# Design review: a minibinder against a DUF2442 domain-containing protein

The target is a DUF2442 domain-containing protein from Cyanobacteriota.

Target sequence: MKPARIVSAQAIDDHNLIIKFTNNELKKYDISKLLDNPMFSPLKNPAFFRNFIIDSGGYALVWNEDIDISEYELWQNGISITKEGNREQGTDKIQFHKFS

Starting binder sequence: MEEEVLRLIEELREKYGDENIYILRQIFKLVKRILKEKGGNVSPEELREIIEWVIENVMEEFKLDPEDFEKYLEIFLYLFQ

Here is the predicted structure of the unmutated complex.
Amino acid sequence: MKPARIVSAQAIDDHNLIIKFTNNELKKYDISKLLDNPMFSPLKNPAFFRNFIIDSGGYALVWNEDIDISEYELWQNGISITKEGNREQGTDKIQFHKFS
Amino acid sequence: MEEEVLRLIEELREKYGDENIYILRQIFKLVKRILKEKGGNVSPEELREIIEWVIENVMEEFKLDPEDFEKYLEIFLYLFQ
Repeated sequence: MKPARIVSAQAIDDHNLIIKFTNNELKKYDISKLLDNPMFSPLKNPAFFRNFIIDSGGYALVWNEDIDISEYELWQNGISITKEGNREQGTDKIQFHKFS
Repeated sequence: MEEEVLRLIEELREKYGDENIYILRQIFKLVKRILKEKGGNVSPEELREIIEWVIENVMEEFKLDPEDFEKYLEIFLYLFQ
């Protein structure tokens, strides 16, 4: 199995993240389903949601000691996307390729 | 089964030295993180999948010998049963 750990992540709106993994895959992840779990309810605040770090080694996005999302969850339940070349040339557009 | 797991841990310690204790603790911690995220509602099949995933990622990060995958898997299937 090909390993996949977090290299970078960006919140693109109040509920969605774009994650790049060590295997160069990009995934879009919607946190909405996690918000039904009380442990994750603070992520309902958009300012808090945007304020995370990547845990050492790329094993999670971490908001605080009690709230994180593993690379496993992001990989398993994220939707695969494909960049078009224009986005890599400084356009701010991201095109999605749905195939999960 | 506990005796076999202790033997595997010793084999890995002899091969990788003291770093192996850190590796075992990392795998354990990362599996627990995922289980907490899922609220403890995982099937035995998904638990195995999670353990395999974490072992693969940690072994890749630390550049461990791929032949040791099954040893780590046996240890952690025991620890999380």

Nothing here is measured: the structures are predicted, and every outcome comes from comparing computed interfaces.

## Mutant 1: E52T

E52T, in the binder's third helix, draws level in the prediction with the starting design, which remains the baseline. Glu52 only grazes target Met1, and threonine does the same. Shortening the side chain and removing its charge probably costs nothing because this position has so little to do with the target.

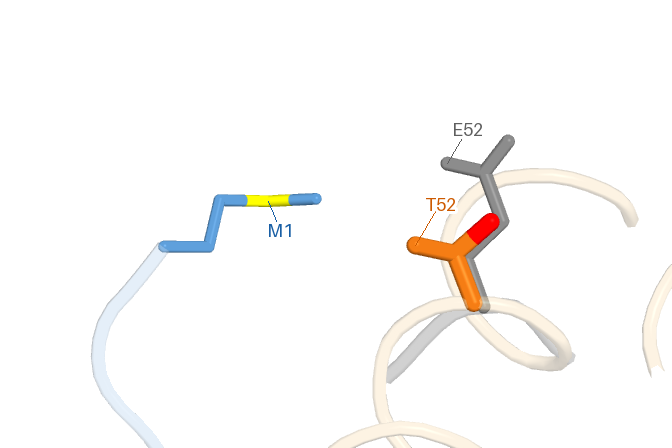
E52T beside target Met1, with the old side chain in gray, the new one in orange and the target in blue. Each close-up shows one of several predicted models, with close polar atoms joined by dashes; only those that persist from model to model count as bonds in the text.

## Mutant 2: E61R

E61R, also in helix 3, underperforms badly in silico and is dropped. Glu61 lies against target Arg5 and Tyr59 and hydrogen-bonds to the tyrosine. Arginine touches target Gly57 and Tyr59 but loses both that bond and the Arg5 contact. The missing bond is a plausible cause, perhaps compounded by placing a positive charge near Arg5.

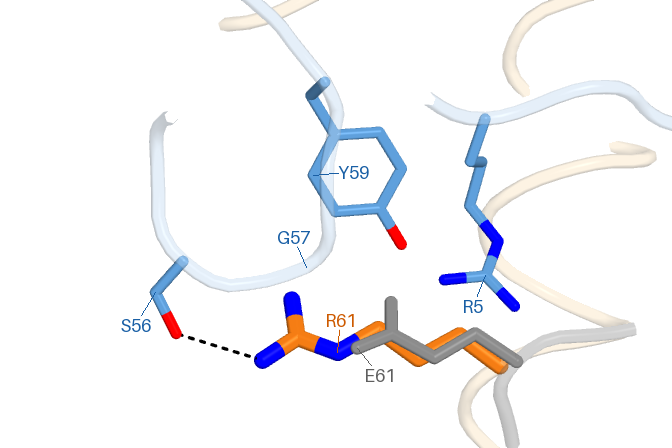
E61R with target Arg5, Ser56, Gly57 and Tyr59.

## Mutant 3: E52Q and E61K

Together, E52Q and E61K come out far behind in the prediction, so neither is kept. Gln52 has no lasting contact with the target. Lys61 still rests against target Arg5 and Tyr59, but without glutamate's hydrogen bond. The earlier single mutants point toward position 61 as the cause, although this pair does not separate the effects.

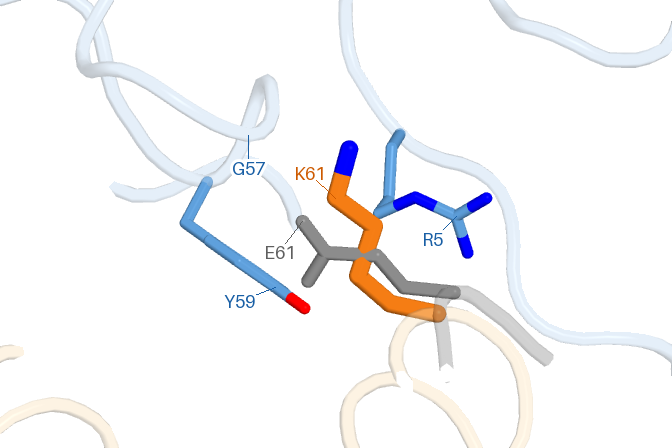
E61K with target Arg5, Gly57 and Tyr59.

## Mutant 4: R33E

R33E, in helix 2, is predicted to diminish binding sharply and is discarded. Arg33 forms salt bridges with target Asp55 and Asp68 and leans on target Ala60. The glutamate cannot be placed reliably, so its contacts are unknown. Reversing the charge beside two aspartates would be expected to turn attraction into repulsion.

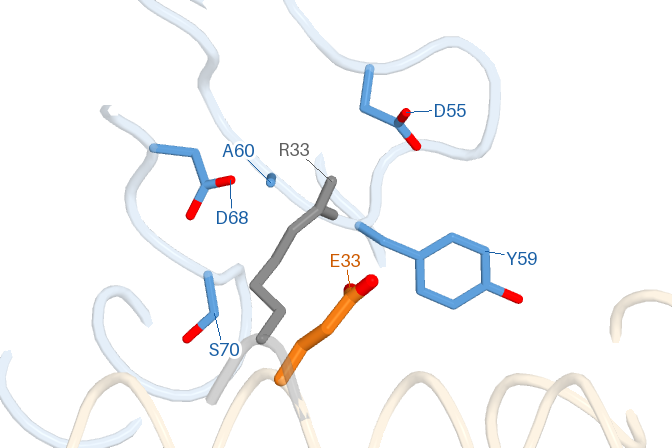
R33E with target Asp55, Tyr59, Ala60, Asp68 and Ser70.

## Mutant 5: L30N

L30N outperforms the baseline in silico and is carried forward. At this helix 2 position, leucine and asparagine both sit against target Tyr59, so the contacts do not explain the gain. A compact polar side chain may simply suit the surroundings of that tyrosine better than a hydrophobic one.

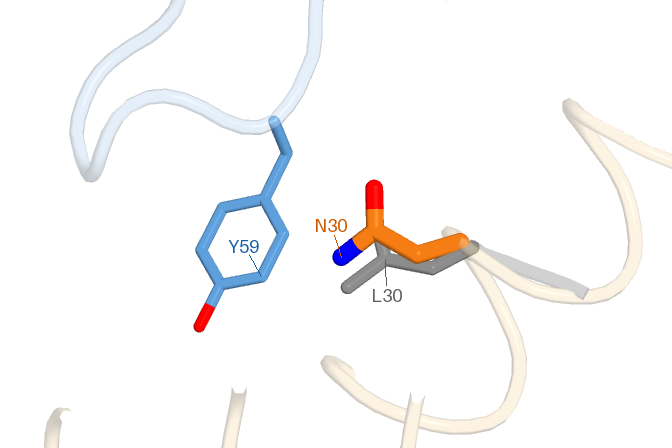
L30N next to target Tyr59.

## Mutant 6: Q26M and I34F

Adding Q26M and I34F to helix 2 puts the design far behind the L30N baseline in the prediction, and both are dropped. Met26 settles against target Tyr59, which glutamine only brushes, while Phe34 keeps isoleucine's contact with target Tyr72.

The losses appear elsewhere: binder Glu37 leaves target Ile69, binder Lys38 leaves Tyr72, and the backbone of binder Asn57 loses its hydrogen bond to Tyr59. The bulkier ring may shift how the helices sit, but neither mutation is tested alone.

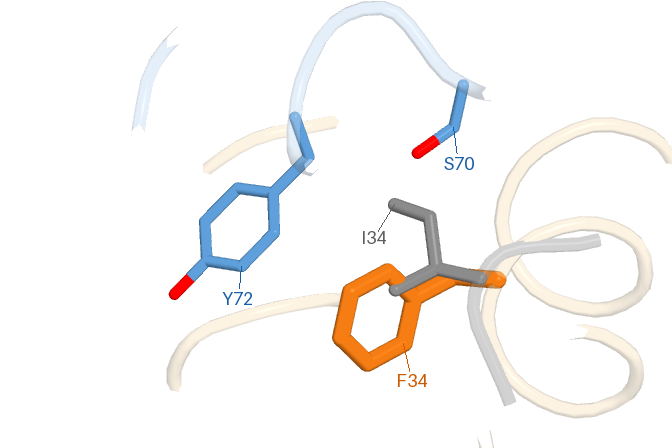
I34F with target Ser70 and Tyr72.

## Mutant 7: Q26K and E60D

Q26K with E60D is predicted to boost binding, and both join L30N in the baseline. Where Gln26 hardly reaches target Tyr59, Lys26 lies along it and hydrogen-bonds to the backbone of target Ser56, a good use of a long chain ending in a donor. On helix 3, the shorter Asp60 preserves glutamate's contact with target Pro3 and its salt bridge to target Arg5.

Binder Asn57 also gains packing against Tyr59 and a backbone hydrogen bond to Arg5. This suggests a snugger fit, with the credit belonging to the pair.

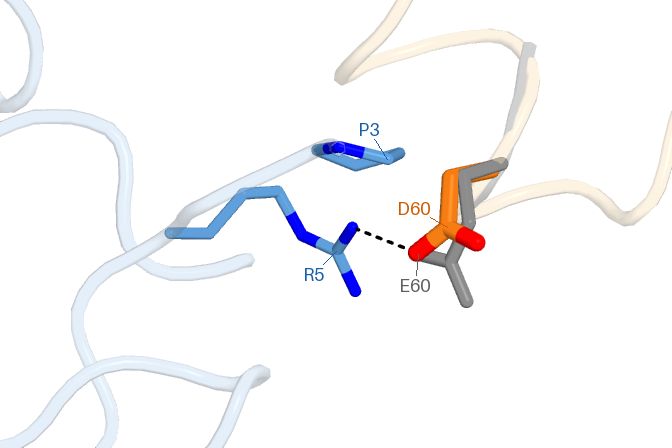
E60D with target Pro3 and Arg5.

## Mutant 8: E46D and W53Y

The helix 3 pair E46D and W53Y underperforms by a wide margin in silico and is not kept. Asp46 gives up only a faint contact with target Tyr72. Trp53, by contrast, spans target Met1, Ala4, Glu71, Tyr72 and Trp75 and hydrogen-bonds to Glu71. Tyr53 bonds to the Ala4 backbone instead and no longer packs against Ala4 or Trp75. The smaller ring's poorer coverage is the likelier cause, though E46D may contribute.

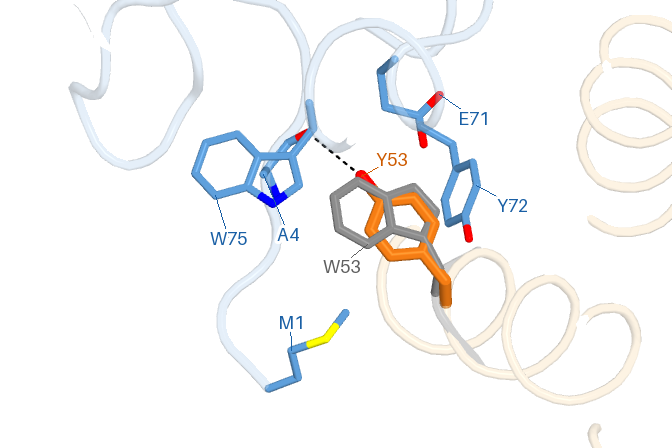
W53Y with target Met1, Ala4, Glu71, Tyr72 and Trp75.

## Mutant 9: E37G and E61Y

E37G plus E61Y is predicted to diminish binding greatly, leaving the baseline unchanged. On helix 2, Glu37 hydrogen-bonds to the backbone and side chain of target Ser70, whereas glycine merely skims target Met39 and tends to destabilize helices. Tyr61 touches target Arg5 and Gly57 but makes no bond to target Tyr59, and binder Asn57 loses its hold on that tyrosine too. With two polar sites disturbed at once, the loss cannot be apportioned.

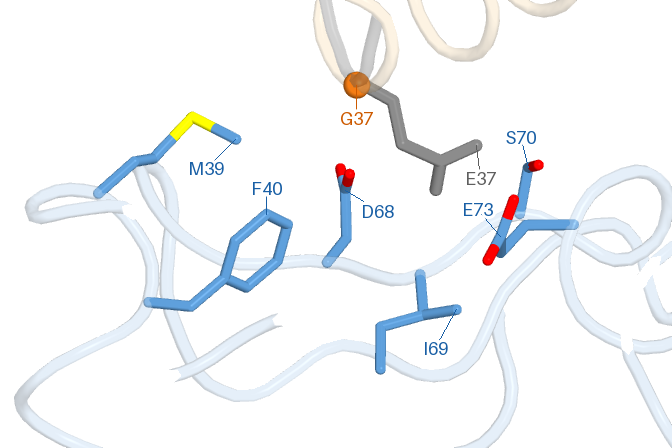
E37G with target Met39, Phe40, Asp68, Ile69, Ser70 and Glu73.

## Mutant 10: K26L and E61W

With K26L and E61W, the design comes out far behind in the prediction and is set aside. Leu26 still meets target Tyr59 but cannot donate lysine's hydrogen bond to the target Ser56 backbone. Trp61 lies against target Arg5 and Gly57 and forfeits glutamate's bond to Tyr59. Hydrophobic bulk seems a poor exchange for these polar contacts, though each mutation's share is unknown.

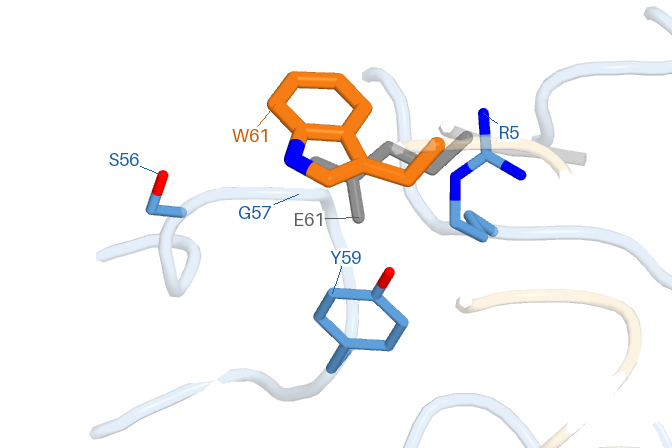
E61W with target Arg5, Ser56, Gly57 and Tyr59.

## Mutant 11: E61L

On its own, E61L strongly underperforms in silico and is rejected. Leucine keeps the packing against target Arg5 and Tyr59 but cannot hydrogen-bond to the tyrosine, and binder Lys26 loses its bond to target Ser56. Because leucine is neutral, charge repulsion cannot be the whole story at position 61. Glutamate's hydrogen bond, and possibly its negative charge near Arg5, appear to matter in themselves.

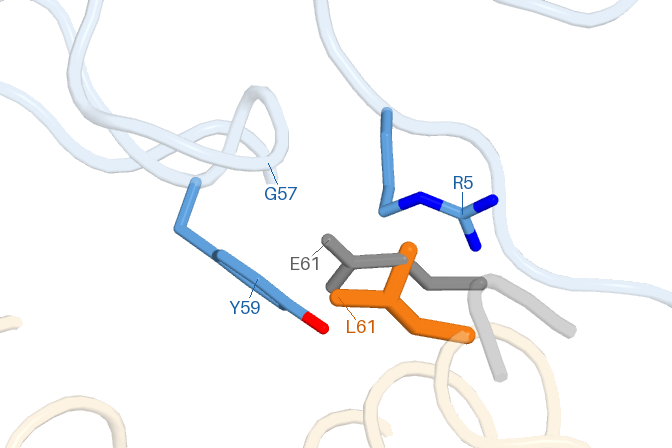
E61L with target Arg5, Gly57 and Tyr59.

## Mutant 12: N30F

N30F is predicted to diminish binding substantially, so Asn30 stays. Phenylalanine contacts target Tyr59 as asparagine does, but its neighbors rearrange. Binder Arg33 gains a hydrogen bond to the Tyr59 backbone and leaves target Ser70, binder Lys26 loses its bond to target Ser56, and binder Asn57 stops packing against Tyr59. The ring probably crowds this site, consistent with asparagine also doing better than leucine.

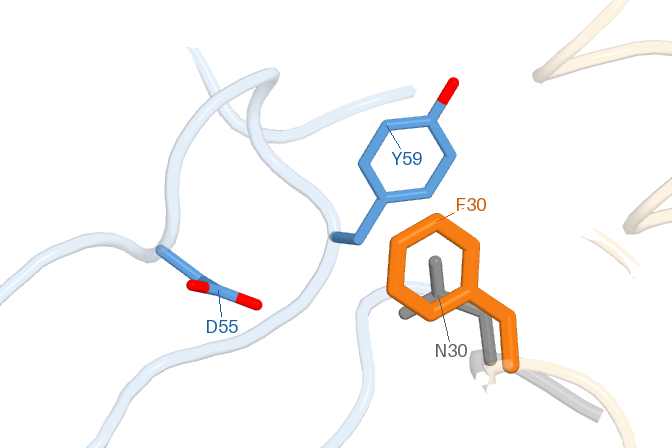
N30F with target Asp55 and Tyr59.

## Mutant 13: E49D

E49D, in helix 3, roughly matches the baseline in silico and is not adopted. Glu49 hydrogen-bonds to target Gln76, while the shorter aspartate finds no consistent partner. That bond appears dispensable, as polar contacts often are when water can replace them.

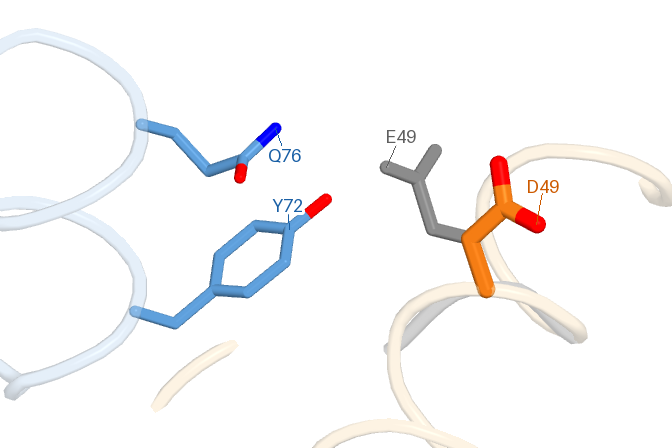
E49D with target Tyr72 and Gln76.

## Mutant 14: E61R

E61R, now made on the baseline carrying Q26K, L30N and E60D, falls far behind in the prediction, and Glu61 is retained. Arginine stays against both target Arg5 and Tyr59 this time, but again lacks the hydrogen bond. The disturbance spreads: binder Lys26 loses its bond to target Ser56, binder Arg33 its salt bridge to target Asp55, and binder Asn57 its backbone bond to Tyr59. Touching the same residues is apparently no substitute for glutamate's chemistry.

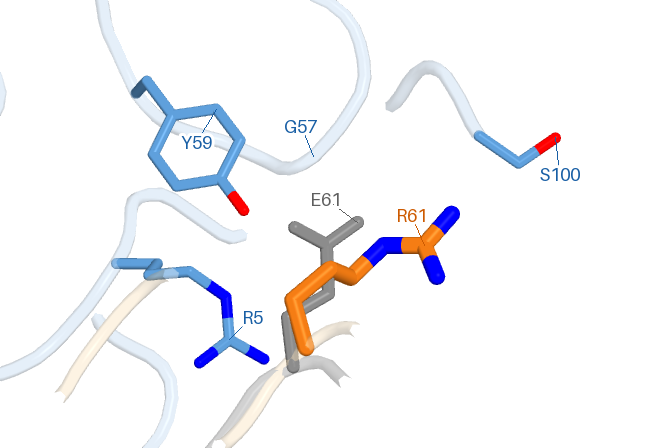
E61R with target Arg5, Gly57, Tyr59 and Ser100.

## Mutant 15: N57Y

In silico, the helix 3 mutation N57Y underperforms severely, and it is dropped. Asn57 hydrogen-bonds to target Glu71 and the target Ala4 backbone, while its own backbone bonds to target Arg5 and Tyr59. Tyrosine touches target Pro3, Arg5, Tyr59 and Glu71 but makes none of these bonds, and binder Trp53 loses contact with Ala4. A small amide that can both donate and accept hydrogen bonds seems to fit where a large ring cannot.

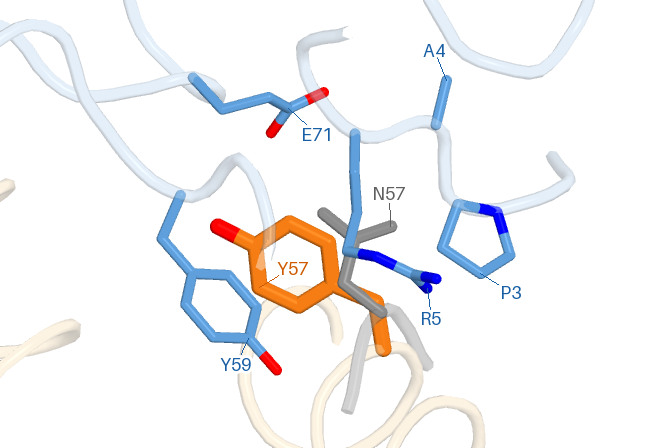
N57Y with target Pro3, Ala4, Arg5, Tyr59 and Glu71.

## Mutant 16: E37N

E37N is predicted to leave binding about the same, and the baseline stands. Glu37 bonds to target Ser70 but sits near the like charge of target Glu73. Asparagine removes that charge, keeps the Ser70 backbone bond, and trades the serine side-chain bond for bonds to the backbone and side chain of target Asp68. One polar arrangement seems to serve as well as the other.

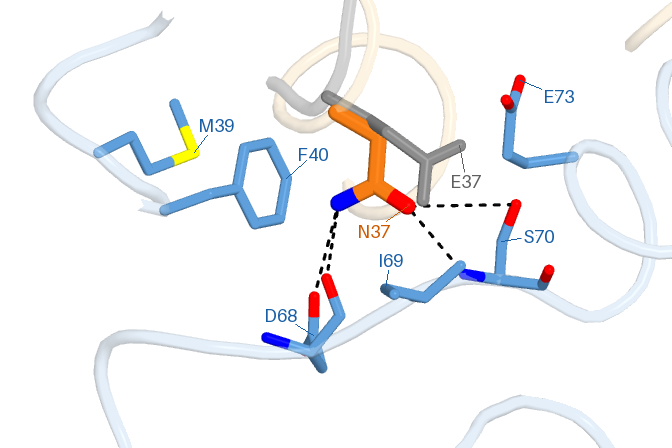
E37N with target Met39, Phe40, Asp68, Ile69, Ser70 and Glu73.

## Mutant 17: K36R and E49F

K36R with E49F comes out about even in the prediction, and neither is carried forward. On helix 2, Arg36 swaps lysine's contact with target Met39 for a salt bridge to target Asp68. Phe49 replaces the hydrogen bond to target Gln76 with packing against target Met1 and Tyr72. Both positions may be tolerant, or their effects may cancel.

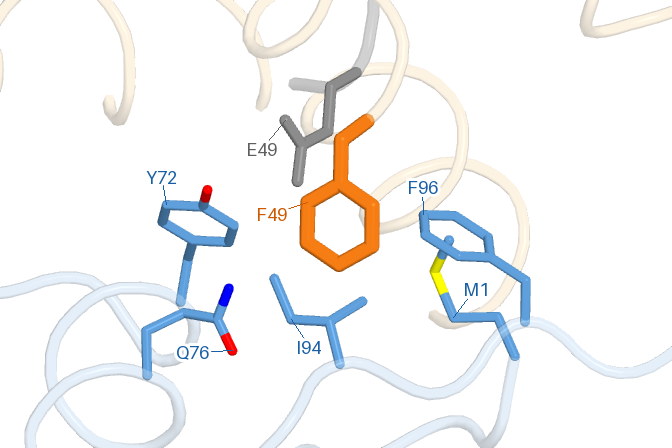
E49F with target Met1, Tyr72, Gln76, Ile94 and Phe96.

## Mutant 18: R33N and I34V

Combining R33N and I34V is predicted to diminish binding markedly, so both are discarded. Asn33 manages a hydrogen bond to target Asp68 but loses arginine's salt bridges to target Asp55 and Asp68, along with its packing. Val34 still touches target Tyr72. In light of R33E, losing the long, positive side chain is the likelier cause, although I34V is not tested alone.

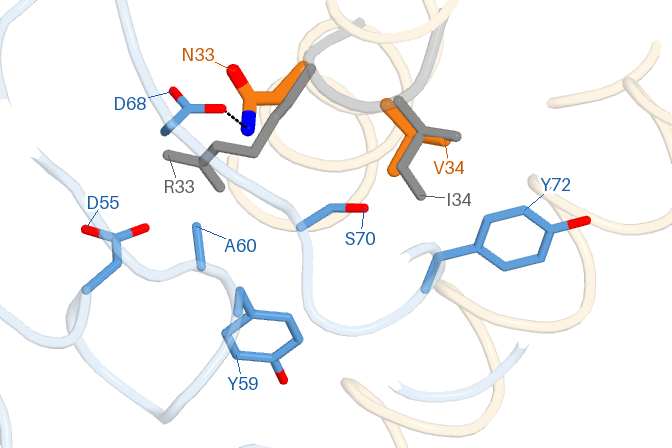
R33N and I34V with target Asp55, Tyr59, Ala60, Asp68, Ser70 and Tyr72.

## The best design

The best design carries Q26K, L30N and E60D, from mutants 5 and 7. It comes out far ahead of the starting binder in the prediction, and its interface is modelled with confidence.

Final binder sequence: MEEEVLRLIEELREKYGDENIYILRKIFKNVKRILKEKGGNVSPEELREIIEWVIENVMDEFKLDPEDFEKYLEIFLYLFQ

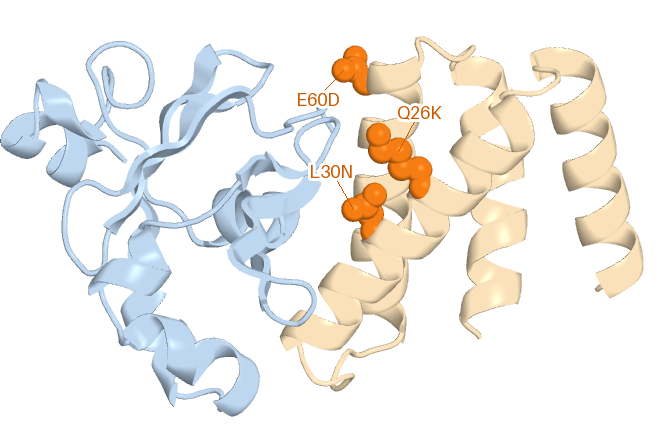
The final complex, with the target in pale blue, the binder in pale orange and the side chains that differ from the start as orange spheres.

## What this target wants from a binder

On binder helix 2, the predictions favor Arg33, long and positive enough to bridge target Asp55 and Asp68. On helix 3, they favor the broad ring of Trp53 across target Met1, Ala4, Glu71, Tyr72 and Trp75, the small amide of Asn57 bonding to target Ala4 and Glu71, and Glu61 bonding to target Tyr59 beside Arg5. The case for Trp53 rests on a double mutant.

Around target Tyr59, the preference is for a compact polar residue at binder position 30 and a long hydrogen-bond donor at 26. Binder Lys26 is supported only in combination with Asp60, which keeps an acid on target Arg5. Binder positions 49 and 52, and perhaps 36, appear to allow variation, and position 37 accepts either glutamate or asparagine.

The predictions argue against removing the positive charge at binder position 33, placing basic, aliphatic or aromatic residues at 61, and putting aromatic rings at 30 or 57. Resizing binder Ile34 or placing glycine at 37 also warrants caution, though these changes appear only in pairs. Near target Tyr59, predicted binding fares best when the hydrogen bonds are preserved and hydrophobic bulk is kept low.